# Designing a nanobody against a bacterial ABM domain-containing protein

Target, a bacterial ABM domain-containing protein: MSKKLSIIRFKPKPEHYDDFLQDVIENGKEREPGTHFVMKKDDEVIAIVIRDSEGFEQSAQDGVVNWLDERRPMLQEFDPVNRHTIPMTGDLIE

Starting nanobody, numbered sequentially along its chain: QVQLQESGGGLVQAGGSLRLSCAASGSNFRNYDLGWYRQAPGKQREFVAISFVDDTYYAGSVKGRFTISRDNAKNTVYLQMNSLEPEDTAVYYCNVRSVEFSYWGQGTQVTVSA

The two are predicted to dock like this:
């Protein structure tokens, strides 16, 4: 059973940094233990997500899309192409 | 697991047209950003066009000549390339991106002869 690992970069507006960081942490509490981690780095918040590739479901992704859409006003755009997130996904090697 | 397959590349003379397709399996495109990138020999991969859920954005060098479109029922994104120039020669890659993932296809070769 292969797993995927994603690293997602966010750049909150300075006035919203702490609130956004807390929102990412709270989002992780709804996930299976050991599959969501949060890193603070400079002006970014970075989420690390591990997913069972067979367990990837459209409804779970729709929920995350809605979660982000509600929070876009708290975020800065990286650039016109990436907008509010820069995800990177690869195979998790254990 | 999301898998992406590009098609529609080939050899065309300058001024000609091609339509690239990228079909996904294992996931639904509905709420995803769908992009096209290209890489010429010896160069870095560069952005071409992206279809956000509700908007599109183009690199300046292709704006007005290329059109991105999507068919969510078929899980397919297209790149209509008109008025092709030799400088458009590259391997074209599709990209599917959401909040928590980014996946790439294997690429399709486009060659534009003078």
């Amino acid at each position: 059973m292969s797993k995927k690992l994603s690293i997602i970069r966010f750049k909150p507006k300075p006035e919203h940094y702490d609130d956004f960081l807390q929102d990412v942490i709270e989002n992780g509490k709804e996930r299976e233990p050991g599959t969501h981690f949060v890193m603070k780095k400079d002006d970014e918040v970075i989420a690390i997500v591990i997913r069972d590739s067979e367990g990837f479901e459209q409804s779970a992704q729709d929920g995350v899309v809605n979660w982000l859409d509600e929070r876009r006003p708290m975020l800065q755009e990286f650039d016109p192409v990436n907008r509010h997130t820069i995800p990177m996904t690869g195979d998790l090697i254990e | 697991q999301v898998q992406l397959q590009e098609s529609g590349g080939g050899l065309v003379q300058a001024g000609g047209s091609l339509r690239l397709s990228c079909a996904a399996s294992g996931s639904n495109f509905r709420n995803y950003d769908l992009g096209w990138y290209r890489q010429a020999p010896g160069k870095q991969r560069e952005f071409v066009a992206i279809s956000f859920v509700d908007d599109t954005y183009y690199a300046g060098s292709v704006k007005g000549r290329f059109t991105i479109s999507r068919d969510n029922a078929k899980n397919t994104v297209y790149l209509q390339m008109n008025s092709l120039e030799p400088e458009d020669t590259a391997v074209y890659y599709c990209n599917v991106r959401s909040v928590e993932f980014s996946y790439w296809g294997q690429g399709t070769q486009v060659t534009v002869s003078a």

All structures and binding outcomes here are computed predictions rather than experimental measurements.

## Trial 1: S27A/D54S

Combining S27A in CDR1 with D54S in CDR2 is strongly disfavored by the calculation. The original side chains only graze the target, S27 at Q58 and D54 at R83, and the variant cannot be placed with confidence. Such faint contacts do not explain the loss, and neither edit can be singled out. The starting design remains the current lead.

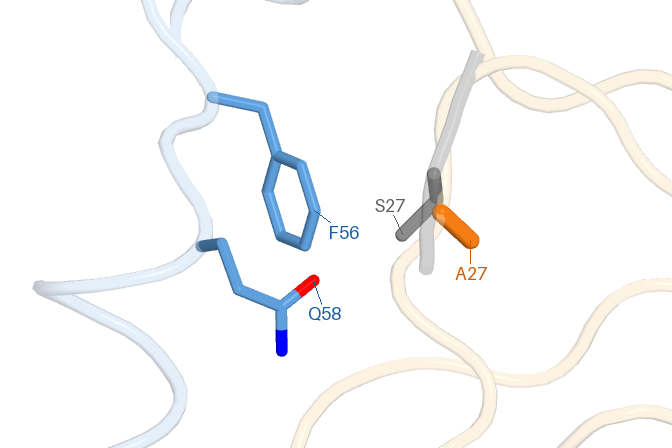
S27A overlaid on the earlier pose near target F56 and Q58, with the old side chain gray, the new one orange and target residues blue. These views use one predicted model apiece and draw its polar contacts as dashes; the text follows the consensus of the predictions, so the two can differ.

## Trial 2: R97Q

The CDR3 edit R97Q is predicted to diminish binding. Arginine hydrogen-bonds to target N82 and the V81 backbone, and rests against P87. Glutamine keeps no stable contact, and the nanobody shifts position. The shorter, neutral side chain probably cannot reach and hold this target loop, so R97 stays.

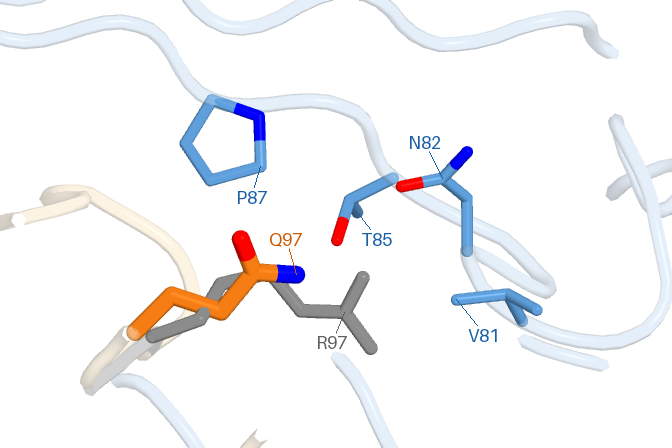
R97Q beside target V81, N82, T85 and P87.

## Trial 3: F101N

With F101N in CDR3, the nanobody is predicted to bind more weakly. The phenyl ring lies against target F56 and Q61. Asparagine still meets F56 and adds a hydrogen bond to target S6, but leaves Q61. The new bond apparently does not repay the lost nonpolar surface, and the edit is dropped.

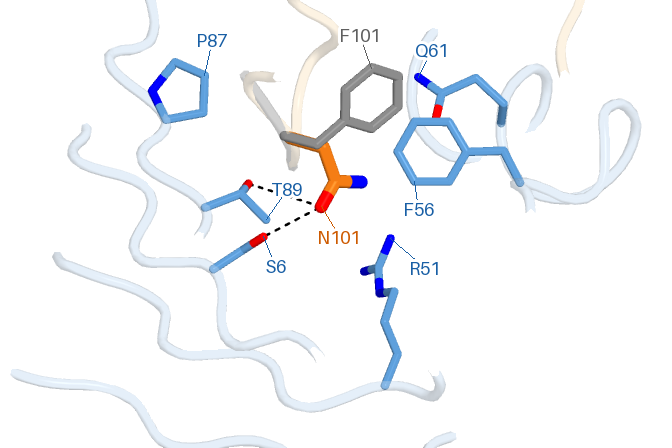
F101N near target S6, F56 and Q61.

## Trial 4: E100W

The calculation disfavors E100W in CDR3. Glutamate sits against target I8 and V64 and forms salt bridges with target R31 and R51. Tryptophan keeps the backbone hydrogen bond to S6 and extends its packing to F10, N27, V49 and W67, while neighboring CDR3 contacts rearrange. It cannot pair with the arginines, however, and charge seems to count for more here than bulk. E100 stays.

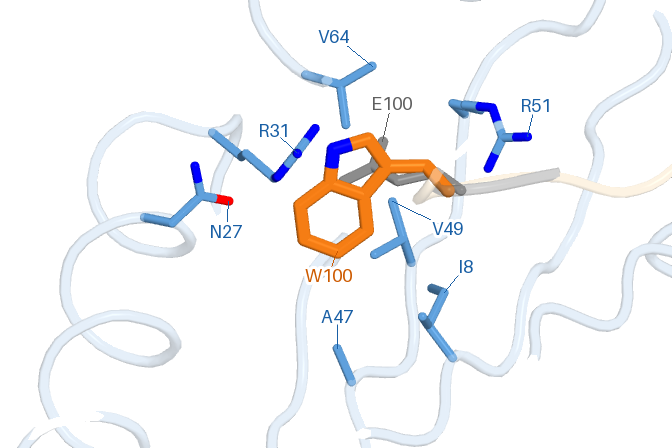
E100W among target I8, N27, R31, V49, R51 and V64.

## Trial 5: F52W

F52W, in CDR2, is predicted to diminish binding. Like phenylalanine, tryptophan contacts target V81 and R83, and it adds packing on P80 and a hydrogen bond to the V81 backbone. Meanwhile, binder R97 gives up that backbone and bonds to target T85. These contacts do not readily explain the decline, and the edit is discarded.

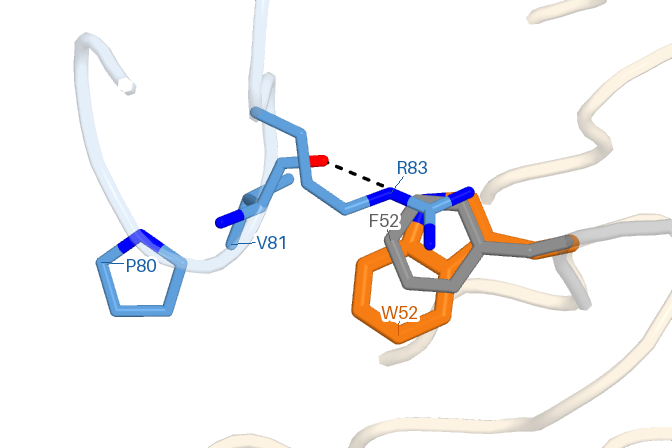
F52W beside target P80, V81 and R83.

## Trial 6: R97V

The R97V variant is predicted to bind far more weakly. No reliable bound arrangement emerges, so there are no new contacts to inspect. Valine is short and nonpolar and cannot supply arginine's hydrogen bonds to target V81 and N82, which suggests that R97 anchors the nanobody. The current lead is unchanged.

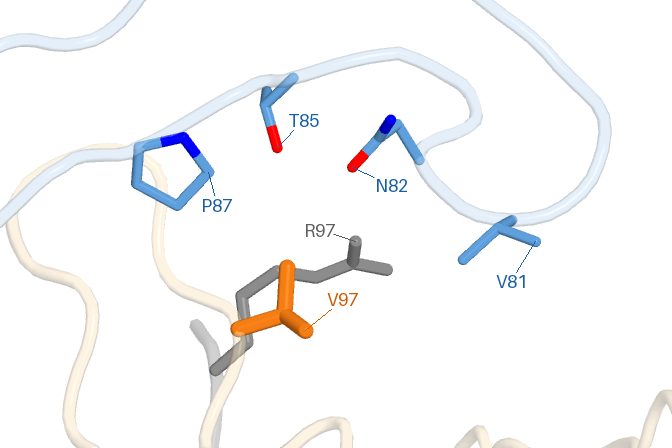
R97V overlaid on the earlier pose near target V81, N82, T85 and P87.

## Trial 7: Y57W/Y103N

The pair Y57W/Y103N is disfavored by the calculation. In CDR2, Y57 covers target P80 and V81, whereas tryptophan meets only P80. In CDR3, Y103 leans on target T89, whereas asparagine finds no lasting partner. Binder F101 also trades target Q61 for T89. Lost packing at either edited site could be responsible, and both tyrosines are kept.

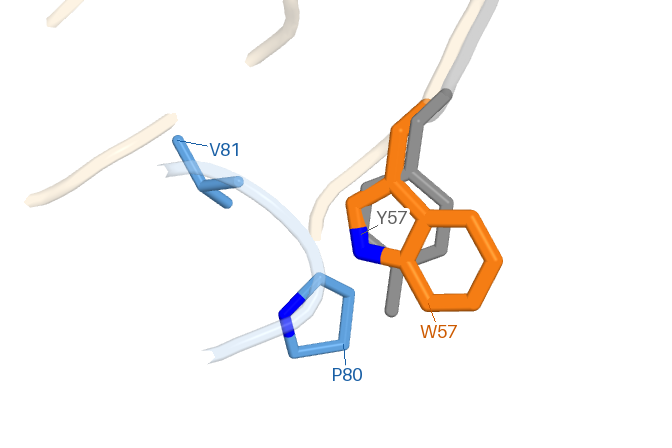
Y57W next to target P80 and V81.

## Trial 8: N31R

N31R, in CDR1, is predicted to boost binding. Asparagine hydrogen-bonds to target D62. Arginine reaches farther along that helix, lying against V65, hydrogen-bonding to N66 and forming a salt bridge with D69. Its long stem and charged tip plausibly suit a surface where nonpolar and acidic residues adjoin. Binder Q1 and N28 also gain packing on target S53 and Q61, respectively. This variant becomes the current lead.

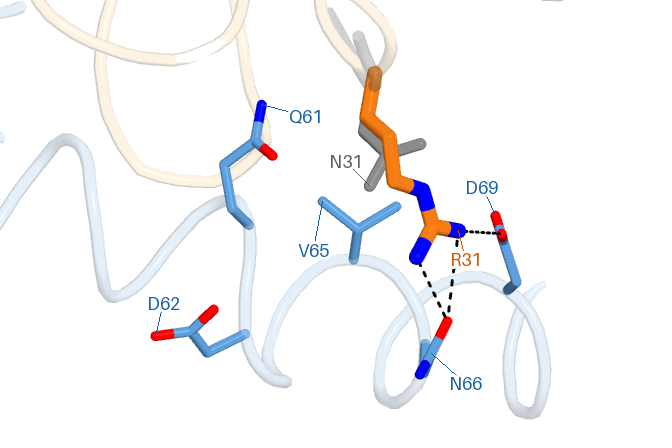
N31R alongside target D62, V65, N66 and D69.

## Trial 9: E100F

Binding is predicted to weaken with E100F. Phenylalanine preserves the backbone bond to target S6 and nestles among I8, F56, S59 and V64, but the salt bridges to target R31 and R51 disappear. Binder N28 also leaves target Q61. As with tryptophan, aromatic packing appears a poor substitute for charge pairing, and glutamate is retained.

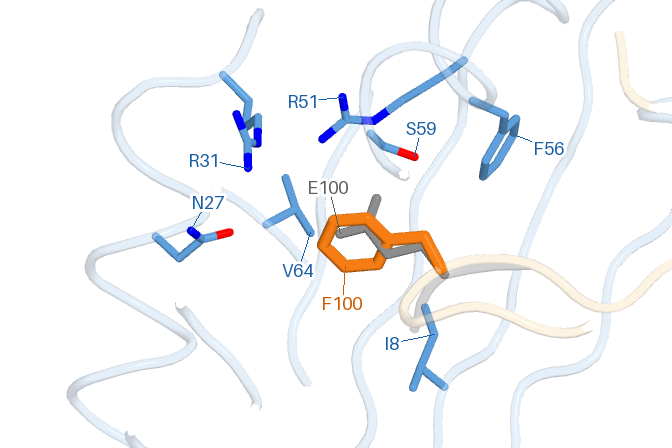
E100F among target I8, R31, R51, F56, S59 and V64.

## Trial 10: N28Q

The CDR1 edit N28Q leaves predicted binding essentially unchanged. Asparagine rests on target Q61, while the longer glutamine only brushes it. That side-chain contact seems to contribute little, and the current lead keeps N28.

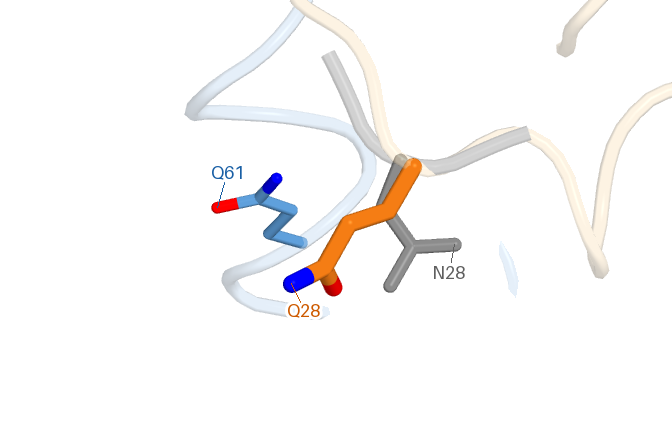
N28Q near target Q61.

## Trial 11: S102K

S102K, in CDR3, is predicted to diminish binding. Both residues contact target P87 and hydrogen-bond through their backbone to T89, so lysine's length and charge earn no new partner. Binder R97 exchanges the target V81 backbone for those of N82 and T85, and binder Q1 leaves target S53. The contacts offer no clear cause for the loss. Serine stays.

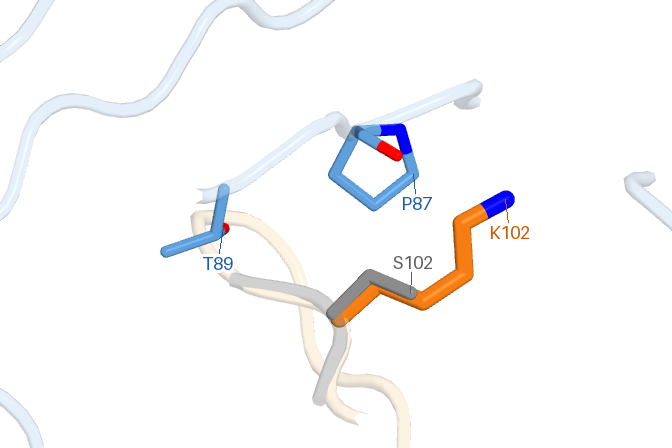
S102K beside target P87 and T89.

## Trial 12: F52R/S98G

Together, F52R and S98G are favored by the calculation. Where F52 packs against target V81 and R83, arginine hydrogen-bonds to the P80 and V81 backbones and still lies against R83, despite their shared positive charge. In CDR3, S98 only skims target V65 and P87, and glycine skims just P87. Binder R97 moves from the target V81 backbone to those of N82 and T85, and also bonds to the T85 side chain.

Better hydrogen bonding along this loop may explain the gain, as may glycine's backbone freedom, but the edits' effects cannot be separated. Both enter the current lead.

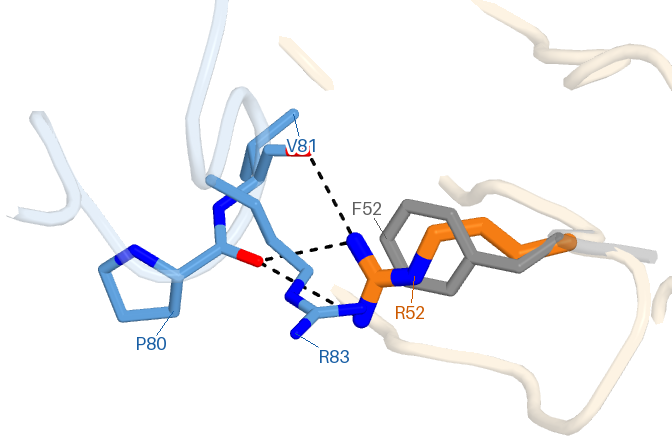
F52R beside target P80, V81 and R83.

## Trial 13: F101A

Trimming the ring with F101A is predicted to diminish binding. Alanine still touches target F56 but no longer reaches Q61. Elsewhere, binder R30 gains a salt bridge to target D62, and binder R97 loses a hydrogen bond to N82. Taken with F101N, this suggests that the site needs a large nonpolar side chain. F101 is kept.

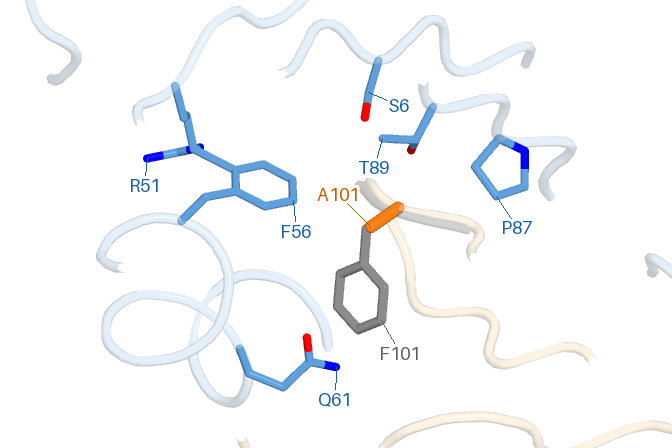
F101A near target F56 and Q61.

## Trial 14: E100Q

The calculation disfavors E100Q. Glutamine keeps the backbone bond to target S6 and the contact with V64, and hydrogen-bonds to R51, but loses the I8 contact and the salt bridge to target R31. Because it closely matches glutamate in shape, this edit is good evidence that the negative charge itself matters. The current lead stands.

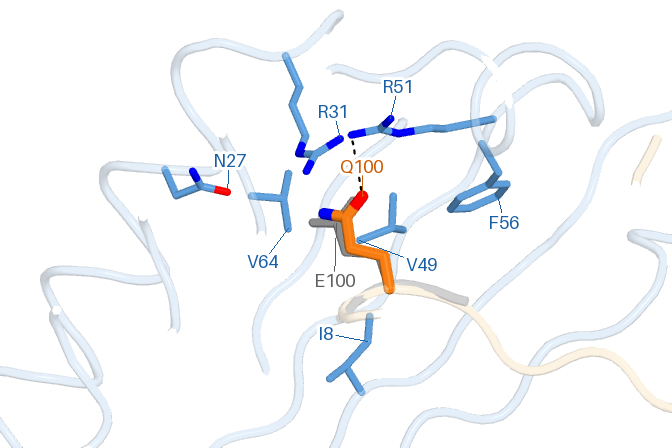
E100Q among target I8, R31, R51 and V64.

## Trial 15: E100H

With E100H, binding is predicted to be much weaker. Histidine maintains the backbone bond to target S6 and contacts I8, F56 and V64, yet offers target R31 no negative charge. The missing salt bridge fits the other edits here, although the contacts do not show why histidine costs so much. E100 remains.

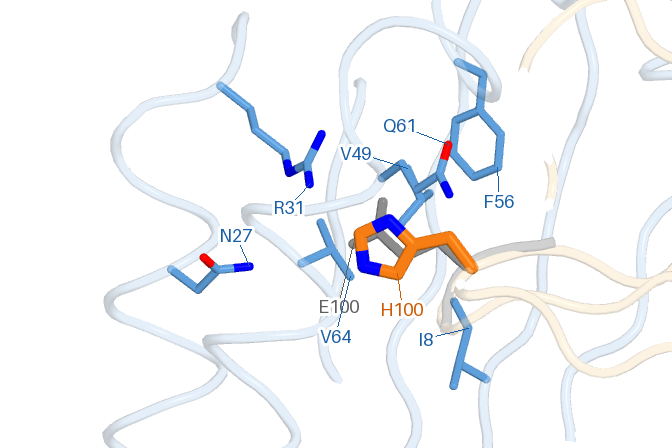
E100H among target I8, R31, F56 and V64.

## Trial 16: S27M

The S27M variant is predicted to bind more tightly. In the current lead, this CDR1 serine contacts target F56 and hydrogen-bonds to Q58. Methionine gives up that bond but stays against F56, which binder Y32 now joins. A longer, flexible nonpolar side chain probably covers the aromatic ring better. The edit is carried forward.

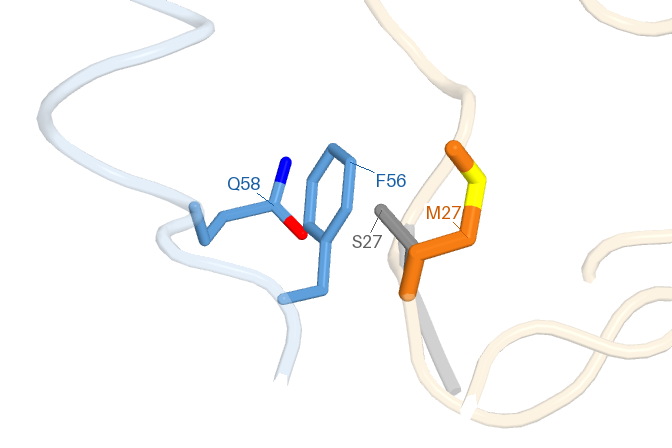
S27M near target F56 and Q58.

## Trial 17: R97K

Although it conserves the charge, R97K is predicted to diminish binding. Arginine hydrogen-bonds to both the backbones and side chains of target N82 and T85, while lysine retains only the packing on P87. Binder Y32 and E100 also lose contact with target F56 and V49, respectively. Arginine's broad guanidinium group, able to bond in several directions, seems to be what this loop needs. The edit is dropped.

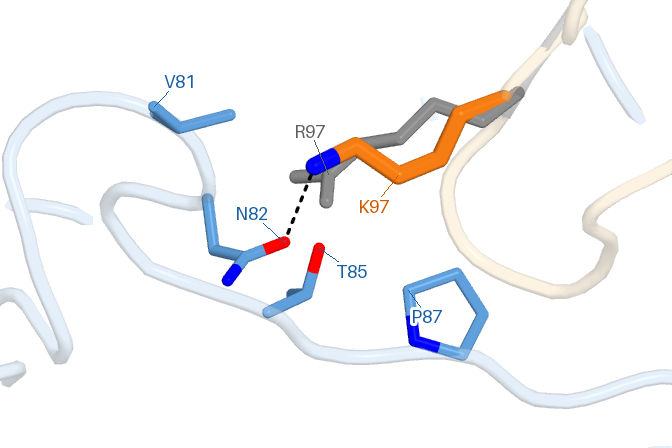
R97K beside target N82, T85 and P87.

## The final design and what the target wants

The best design is the one from trial 16, carrying S27M/N31R/F52R/S98G. It is predicted to bind far more tightly than the starting nanobody, and its interface is modelled with confidence.

Final sequence: QVQLQESGGGLVQAGGSLRLSCAASGMNFRRYDLGWYRQAPGKQREFVAISRVDDTYYAGSVKGRFTISRDNAKNTVYLQMNSLEPEDTAVYYCNVRGVEFSYWGQGTQVTVSA

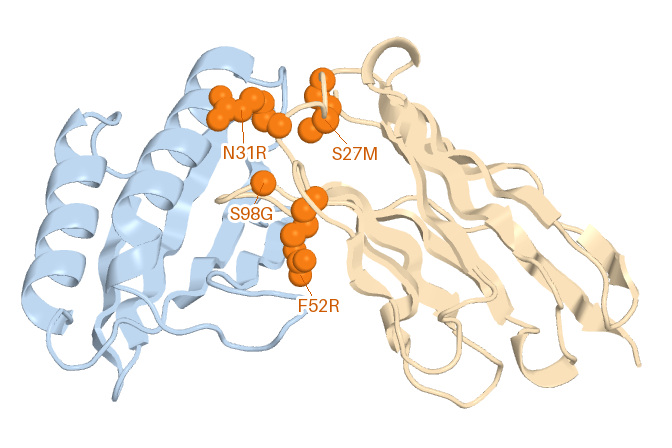
The final complex, with the target pale blue, the binder pale orange and side chains that differ from the start shown as orange spheres.

The predictions favor an interface built around CDR3. Binder position 97 calls for arginine to hold the target loop at N82 and T85. Position 100 calls for glutamate, pairing with target R31 while lying against I8, V49 and V64. Position 101 favors a large nonpolar ring against target F56 and Q61, and serine is preferred to lysine at 102. Binder V99, never varied, covers target V64, V65 and L68.

Around this core, the predictions favor methionine at binder position 27, joining Y32, F101 and Y103 around target F56. They also favor arginine at 31, along the target helix at V65 and N66, although its salt bridge to D69 is absent from the final model. Arginine at 52, bonding to the target P80 and V81 backbones, is supported only in combination with glycine at 98.

The changes to avoid, by these predictions, are removing the negative charge at 100, replacing arginine at 97 even with lysine, and shrinking the ring at 101. Extra bulk is no guarantee either: tryptophan at 52 or 100 touches more of the target yet is predicted to bind more weakly.